# Substitutions in an antibody Fv designed against methylated-DNA–protein-cysteine methyltransferase

The target was methylated-DNA–protein-cysteine methyltransferase from the Terrabacteria group.

Target sequence: MDGAGFQGRVAAAVAAIPPGTVSTYGEVAVEAGFTTGASRAVGNVLQRVEGLPWWRVVTASGRLVPGLEERHAQLLRAEGVALSAGRVGLPGARRPASSARPPAGEHR

Starting Fv, numbered sequentially along each chain: VH: EVQLQQSGPELVKPGASVKISCKASGYDFRLSFIHWVKQSHGKSLEWVGYTNVFFGNTGYNQKFKSKATLTLDNSSRTAYMELRSLTSEDSAVYYCVRAPFDSANPGMDYWGQGTTLTVSS VL: DIKMTQSPSSMYASLGERVTITCKASQGIYSFLSWFQQKPGKSPKTLIYRASNLADGVPSRFSGSGSGQDYSLTISSLEYEDMGIYYCLQDVVIPRTFGAGTKLELK

The two are predicted to dock like this:
């Protein structure tokens, strides 16, 4: 699971999340071509690869990154994403899952 | 005005260790990666590893895993690379490089001035 | 490891000439490619990241393109200050890997 193909595909899926929208860790895993069982491993990629819009990835309940909640919220608000009680309101901010799937050629 | 100030040149004997420092200023050090890069003979660039400053995790090029230890001191906004069991093949210029992780665009975007290491036999 | 192959290894070009340097990855890197310039006696300077994004303060004559395994850096009209060595980097997987460099000299 720690192979170059998984990390690269996850990084590509996260980079593809449009500004002002969010995806869940499980949705990123599916967009990368895996199952929602790979959700934890998505988090690991976000800690290993710089330059990703990590703030656009939240839990299924809309929870922000522990320890970074204020900065995470600032980045989301700057893109027009609303928060309620410190969480992103899903599905209102959610990227449509089917349109977010990377094309087969992204991995070349 | 981002700055990465590295410690000065080192001249050391084979078998010794050295600890190179990289002090950051002008940005939020916590929201960044610090990478380390070796440049041999003024041309060849090799990635040594990274530290994610906020989470504290590190990753290494397997080639350097037994050679290098990456650490940091958040209070002084300083990253360190310790190189051990030095040989003449470790003689090179070593760079620290910032990569902010709170922006969608930048990768390795600012390089320190470099630290020249000479291992004399 | 992902091998990054730069071409050419060195070249001469005239002022005002359009210059293209290429970088091929041994597998797809999803546009996680950066370009750096190193002038003699200086540390590298970032020119391009994410294949096509111009870094702050970099002249607009520089541009990057490509996808998958194949990437290019273009200087639309070469200037004297562009002499140096150019490197590509994939920055998506461990280990990060650099190309061997392209030395650009003014004729």
């Amino acid at each position: 699971m720690d192979g170059a193909g998984f990390q690269g595909r996850v990084a590509a899926a996260v980079a593809a999340i449009p500004p002002g929208t969010v995806s869940t860790y499980g949705e990123v895993a599916v967009e990368a071509g895996f199952t929602t069982g790979a959700s934890r491993a998505v988090g690991n990629v976000l800690q290993r690869v710089e330059g990703l819009p990590w703030w656009r990835v939240v839990t299924a309940s809309g929870r922000l990154v522990p320890g970074l909640e204020e900065r995470h919220a600032q980045l989301l608000r700057a893109e027009g994403v609303a928060l309620s009680a410190g969480r992103v309101g899903l599905p209102g901010a959610r990227r449509p899952a089917s349109s977010a799937r990377p094309p087969a050629g992204e991995h070349r | 005005e981002v700055q990465l100030q590295q410690s000065g040149p080192e001249l050391v004997k084979p078998g010794a260790s050295v600890k190179i420092s990289c002090k950051a200023s002008g940005y939020d050090f916590r929201l960044s990666f610090i990478h380390w890069v070796k440049q041999s003979h003024g041309k060849s660039l090799e990635w040594v590893g990274y530290t994610n400053v906020f989470f504290g995790n590190t990753g290494y090029n397997q080639k350097f895993k037994s050679k290098a230890t990456l650490t940091l001191d958040n209070s002084s906004r300083t990253a360190y690379m310790e190189l051990r069991s030095l040989t003449s093949e470790d003689s090179a210029v070593y760079y620290c490089v910032r990569a902010p992780f709170d922006s969608a665009n930048p990768g390795m975007d600012y390089w320190g001035q470099g630290t020249t290491l000479t291992v004399s036999s | 490891d992902i091998k990054m192959t730069q071409s050419p290894s060195s070249m001469y070009a005239s002022l005002g000439e359009r210059v293209t340097i290429t970088c091929k990855a041994s597998q797809g890197i999803y546009s996680f490619l950066s370009w750096f310039q190193q002038k003699p006696g200086k540390s590298p300077k970032t020119l391009i990241y994410r294949a096509s994004n111009l870094a702050d303060g970099v002249p607009s004559r520089f541009s990057g393109s490509g996808s998958g395994q194949d990437y290019s850096l273009t200087i639309s009209s070469l200037e004297y200050e562009d002499m140096g060595i150019y490197y590509c980097l994939q920055d998506v997987v461990i280990p990060r890997t650099f190309g061997a460099g392209t030395k650009l000299e003014l004729k």

All structures and binding outcomes described here were predicted, not measured.

## The heavy-chain loops near target Gln47 and Arg71

The first variant combined heavy Phe33→Trp and heavy Asp102→Phe. Phe33 lay against target Gln47 through Glu50, while Asp102 formed a salt bridge with target Arg71. The variant was a poorer predicted binder than the starting design. Trp33 hydrogen-bonded to the target Gln47 backbone but kept its packing only with Glu50, and Phe102 rested against target Trp54, Arg71 and Leu75. These contacts apparently did not repay those lost, although neither substitution could be blamed alone.

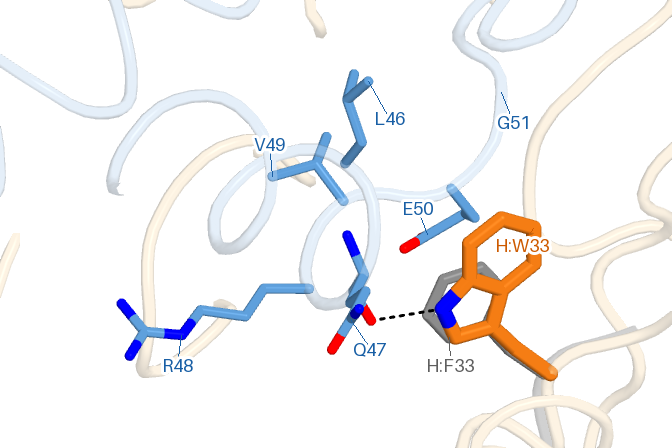
Heavy Phe33→Trp beside target Leu46 through Gly51, with the old side chain in gray, the new one in orange and target residues in blue. Here and below, any dashes link polar atoms that lie close in one sampled model; the text counts only contacts that most of the models share.

Heavy Asn105→Asp changed a CDR-H3 residue that only grazed target Gly51. It was predicted to be strongly deleterious, and the complex could no longer be modelled reliably. One possible cause was repulsion between the new carboxylate and nearby target Glu50.

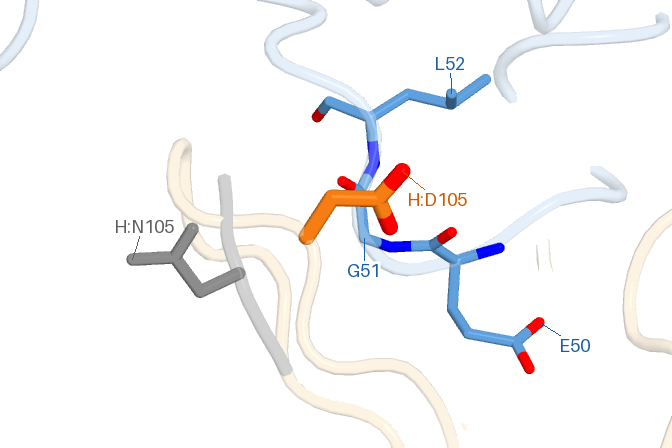
Heavy Asn105→Asp, overlaid on the earlier design's pose, with target Glu50, Gly51 and Leu52.

Heavy Leu31→Gly was paired with light Ala55→Val. The leucine leaned against target Arg71, whereas the alanine made no consistent contact. This variant was expected to be a much weaker binder, and its placement on the target was uncertain. Glycine may have removed useful packing and loosened CDR-H1, but an indirect effect of the valine could not be excluded.

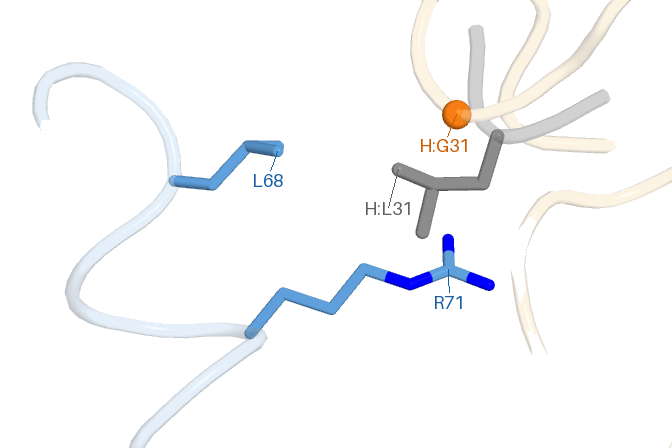
Heavy Leu31→Gly with target Leu68 and Arg71.

## The light chain along the target's N-terminal helix

Light Gly28→Ile and light Phe32→Met both altered CDR-L1. Gly28 had no regular partner, while Phe32 covered target Ala11 and Leu52. The pair was computed to be highly unfavorable, leaving no dependable model of the interface. A flexible methionine may have covered this hydrophobic patch less well than a ring, though its effect was not separated from that of the isoleucine.

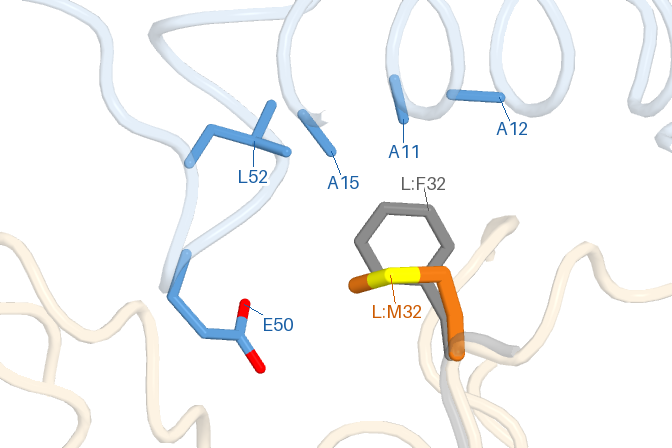
Light Phe32→Met, superimposed on the earlier design's pose, with target Ala11, Ala12, Ala15 and Leu52.

Light Val92→Tyr replaced a CDR-L3 residue whose backbone hydrogen-bonded to target Gln7. The result was a far poorer predicted binder, so the starting design remained the best so far. No new contacts could be assigned with confidence. Because tyrosine offers the same backbone groups, its bulk was the likelier problem, perhaps crowding the helix or reshaping the loop.

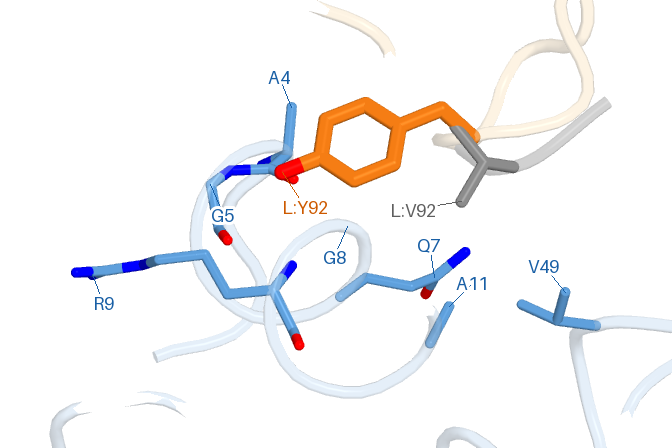
Light Val92→Tyr, overlaid on the earlier design's pose, with target Gln7, Gly8, Ala11 and Val49.

## Heavy-chain aromatics at target Trp54 and Val65

Heavy Phe101→Tyr added a hydroxyl to a residue that met target Trp54 through both packing and a hydrogen bond from its own backbone. The substitution was predicted to be beneficial and was carried forward. Tyr101 preserved both interactions and added a hydrogen bond to the target Leu46 backbone. Reaching a polar partner without giving up the ring plausibly explained the gain in this background.

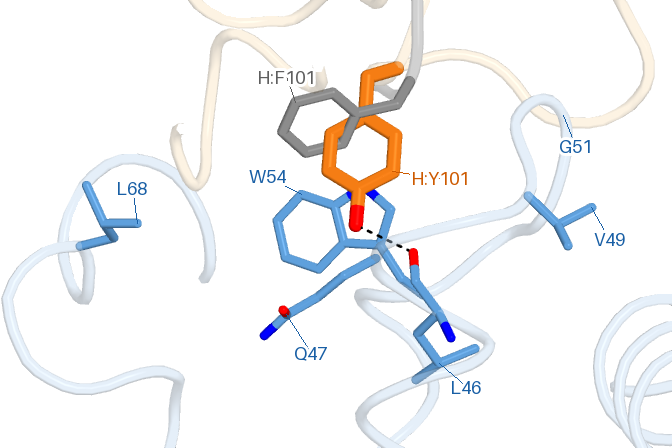
Heavy Phe101→Tyr among target Leu46, Gln47, Gly51 and Trp54.

On this new background, heavy Phe55→Ile replaced a CDR-H2 ring that spanned target Gln47 and Val65. The variant was expected to be a weaker binder and was set aside. Ile55 reached only target Gln47, and heavy Asn57 lost its hydrogen bond to that residue's backbone. The branched side chain was probably too short to bridge the site.

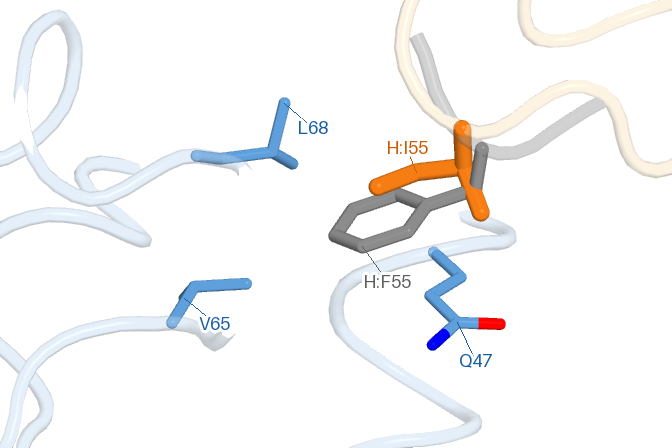
Heavy Phe55→Ile with target Gln47, Val65 and Leu68.

## Target Glu50 and the N-terminal rim

Heavy Pro106→Ser was introduced with light Asp91→Ser. The proline lightly brushed target Glu50 and Gly51, and the aspartate held its negative charge close to that same glutamate. The combination was a better predicted binder and became the best design so far. Both serines made only marginal contact, Ser106 with target Glu50 and Gly51, and Ser91 with target Val49 and Glu50. Relief of charge repulsion was the simplest interpretation, but the substitutions were not tested separately, and a more flexible CDR-H3 could also have contributed.

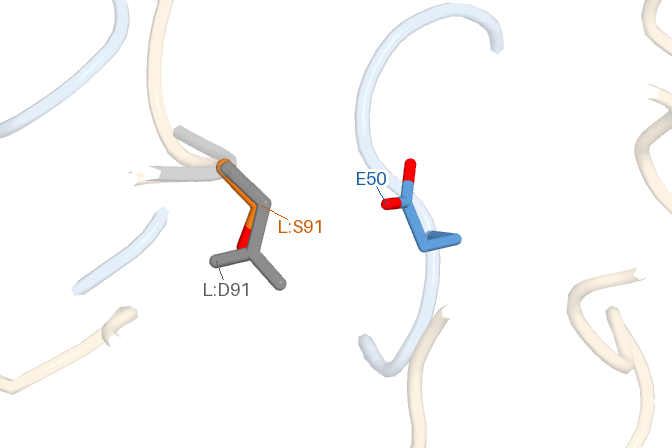
Light Asp91→Ser next to target Glu50.

The next variant joined heavy Pro100→Ala with light Val93→Ala. Pro100 sat at the fringe of target Glu50 and Gly51, and Val93 rested on target Ala4. Together they were predicted to be neutral and were not retained. Ala100 stayed as peripheral as the proline, while Ala93 merely skimmed target Ala4 and Gln7, suggesting that neither original side chain contributed much.

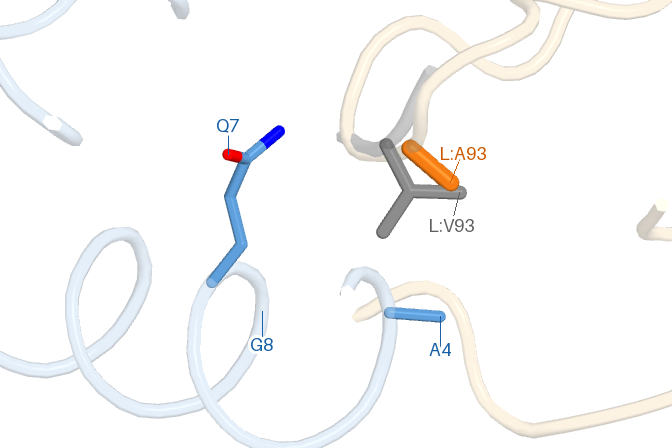
Light Val93→Ala with target Ala4, Gln7 and Gly8.

Light Gly28→Phe placed a ring at a position that now faintly contacted target Asp2 and Gly3. Predicted binding was essentially unchanged, and glycine was kept. Phe28 made only glancing contact with target Asp2 and Ala4, presumably because this terminal loop offered little surface for burying a ring.

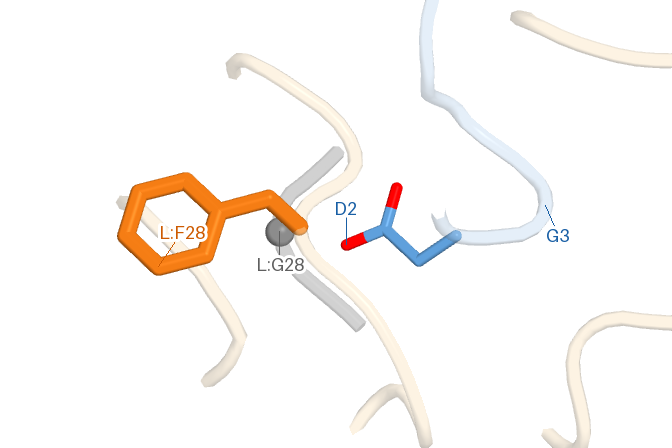
Light Gly28→Phe near target Asp2 and Gly3.

Light Val93→Tyr enlarged the side chain lying against target Ala4. It was computed to be neither favorable nor unfavorable, so valine stayed. Tyr93 hydrogen-bonded to the target Ala4 backbone and spread across Ala4, Gln7 and Gly8. The richer contacts did not explain the unchanged outcome, though bonds at an interface edge may simply replace bonds to water.

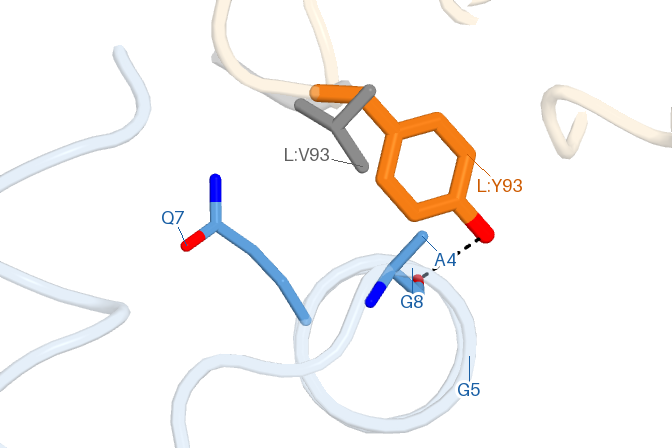
Light Val93→Tyr alongside target Ala4, Gly5, Gln7 and Gly8.

Heavy Ala99→Arg put a positive charge where a methyl group had contacted target Glu50. The substitution was predicted to be deleterious and was dropped. Arg99 kept the packing and formed a salt bridge with the glutamate, but its surroundings shifted. Heavy Tyr101 exchanged its backbone hydrogen bond to target Trp54 for one to target Gly51, and heavy Asp102 gained contacts with target Trp54. Meanwhile, heavy Phe55 and Ala104 lost their packing against target Val65 and Pro53, respectively. Accommodating arginine apparently cost more than the charge pair returned.

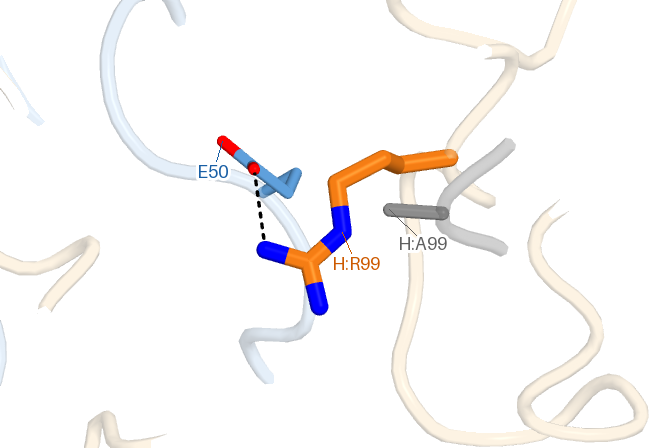
Heavy Ala99→Arg beside target Glu50.

## Heavy-chain contacts from target Leu46 to Arg71

Heavy Tyr50→Gly removed a ring that lay against target Arg48. The variant was expected to bind about as well as the best design so far and was not adopted. Gly50 made no lasting contact, and heavy Asn57 lost its hydrogen bond to the target Gln47 backbone. Both interactions therefore seemed dispensable, which made that bond a less likely explanation for the earlier heavy Ile55 result.

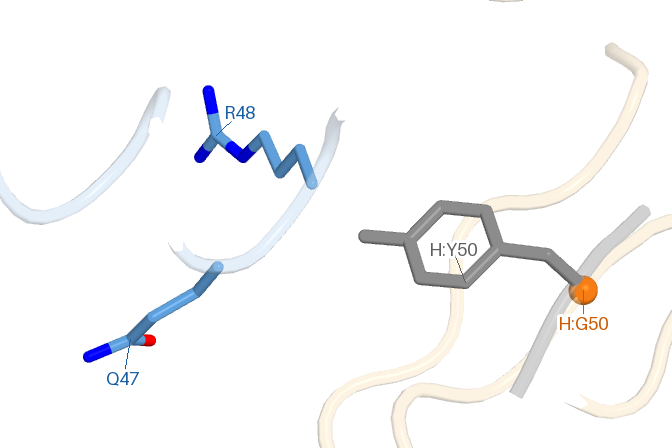
Heavy Tyr50→Gly with target Gln47 and Arg48.

Heavy Tyr101→Phe reverted the residue that engaged target Trp54 and the Leu46 backbone. The reversion was predicted to be neutral, and tyrosine remained. Phe101 kept both interactions with target Trp54 and lost only the bond to Leu46. The hydroxyl thus appeared to matter less once the two serines were present, for reasons the contacts did not reveal.

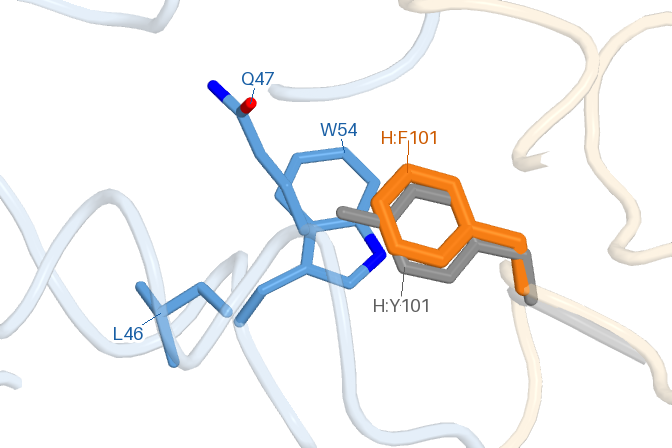
Heavy Tyr101→Phe with target Leu46, Gln47 and Trp54.

Heavy Asp102→Glu lengthened the acid paired with target Arg71. This gave a comparable predicted binder, and aspartate was retained. Glu102 formed the same salt bridge, probably because two flexible side chains could absorb an extra methylene group.

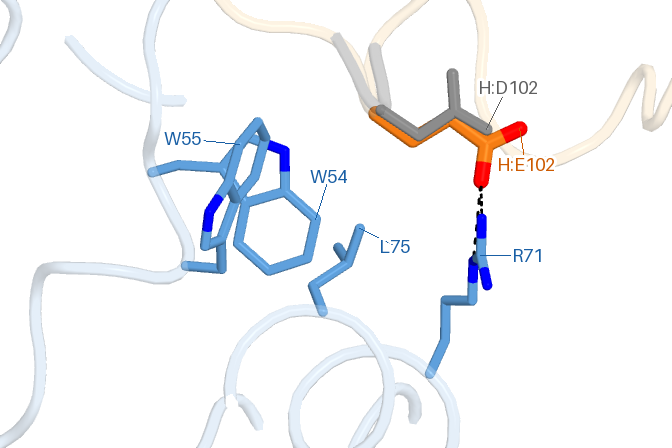
Heavy Asp102→Glu among target Trp54, Trp55, Arg71 and Leu75.

Heavy Leu31→Phe was then combined with heavy Tyr101→Phe. Leu31 now contacted target Leu68 and Arg71, while Tyr101 met target Leu46 and Trp54. The pair was computed to be neutral and was not carried forward. Phe31 kept the leucine's partners, and Phe101 again gave up the bond to target Leu46. Since the reversion alone had been neutral, heavy position 31 seemed to accept either hydrophobic side chain.

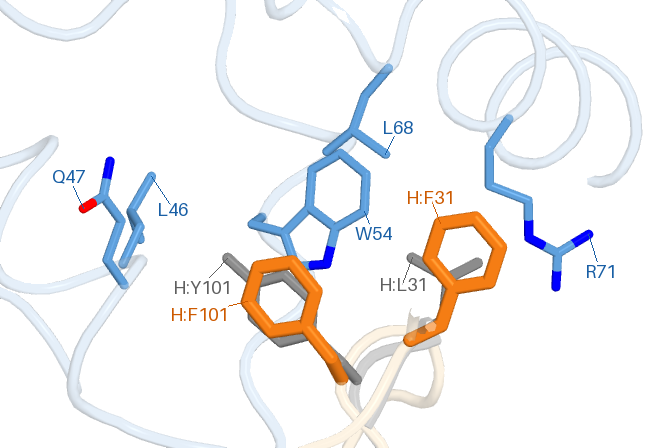
Heavy Tyr101→Phe and Leu31→Phe with target Leu46, Trp54, Leu68 and Arg71.

## The flanking CDR-H2 and light-chain loops

Heavy Phe55→Arg and light Tyr30→Val replaced two aromatic residues. Phe55 contacted target Gln47 and Val65, and Tyr30 covered target Gly3, Gly8, Arg9 and Ala12. Expected binding stayed about level, and neither substitution was kept. Arg55 reached both of the ring's partners, suggesting that length mattered more there than aromaticity, whereas Val30 retained only target Gly8 and Ala12. Elsewhere, heavy Phe54 gained packing against target Trp54 and Arg71, and heavy Arg30 brought a like charge near target Arg71. Heavy Phe33 lost its packing with target Gln47, and heavy Asp102 lost its salt bridge. Gains and losses may have cancelled.

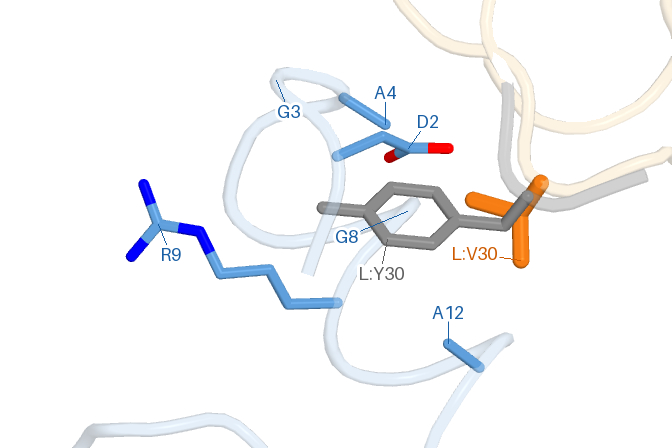
Light Tyr30→Val with target Gly3, Gly8, Arg9 and Ala12.

Light Phe32→Glu was tested with light Val93→Pro. Phe32 sat against target Ala11, Val49 and Leu52, and Val93 against target Ala4. The variant was expected to be a far weaker binder. Pro93 maintained its contact, but Glu32 scarcely reached target Ala11 and Leu52, and light Tyr30 lost its packing against target Ala12. A carboxylate was probably ill suited to this nonpolar patch, although proline could also have strained CDR-L3.

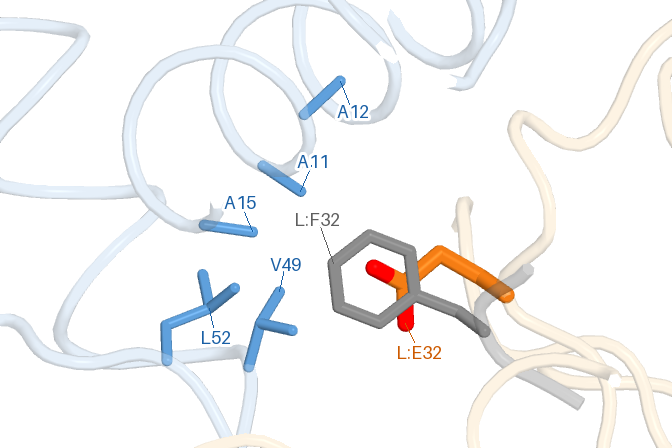
Light Phe32→Glu among target Ala11, Ala12, Val49 and Leu52.

## The interface as a whole

The best design overall carried heavy Phe101→Tyr, heavy Pro106→Ser and light Asp91→Ser. It was a far better predicted binder than the starting Fv, and its interface was modelled with confidence.

Final sequence: VH: EVQLQQSGPELVKPGASVKISCKASGYDFRLSFIHWVKQSHGKSLEWVGYTNVFFGNTGYNQKFKSKATLTLDNSSRTAYMELRSLTSEDSAVYYCVRAPYDSANSGMDYWGQGTTLTVSS VL: DIKMTQSPSSMYASLGERVTITCKASQGIYSFLSWFQQKPGKSPKTLIYRASNLADGVPSRFSGSGSGQDYSLTISSLEYEDMGIYYCLQSVVIPRTFGAGTKLELK

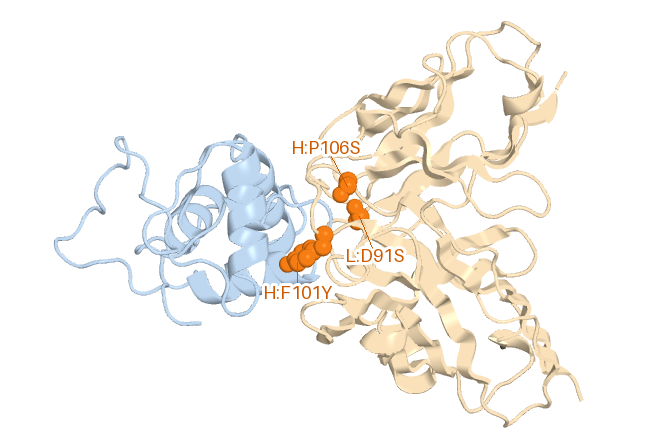
The whole final complex, with the target in pale blue, the binder in pale orange and side chains differing from the start as orange spheres.

The predictions favored a binder that surrounded target Glu50 without repelling or crowding it. Heavy His35 and light Arg96, neither of which was varied, supplied a hydrogen bond and a salt bridge. Nearby, the favored residues were small or uncharged: heavy Ala99, heavy Asn105, whose backbone bonded to that of target Gly51, and the pair of serines at heavy 106 and light 91.

Around this polar center, the models favored an aromatic ring at heavy 101 against target Trp54, with tyrosine at least as good as phenylalanine, and a side chain at heavy 55 long enough to reach target Val65. Paired substitutions gave less direct support for phenylalanine at light 32 and heavy 33 and for a sizeable hydrophobic residue at heavy 31. Either acid at heavy 102 could pair with target Arg71. Light 28, light 93 and heavy 50 each tolerated a large change in size without predicted gain.

The predictions argued against acids near target Glu50, against bulky residues such as arginine at heavy 99 or tyrosine at light 92, and, more tentatively, against removing the ring at light 32 or the side chain at heavy 31.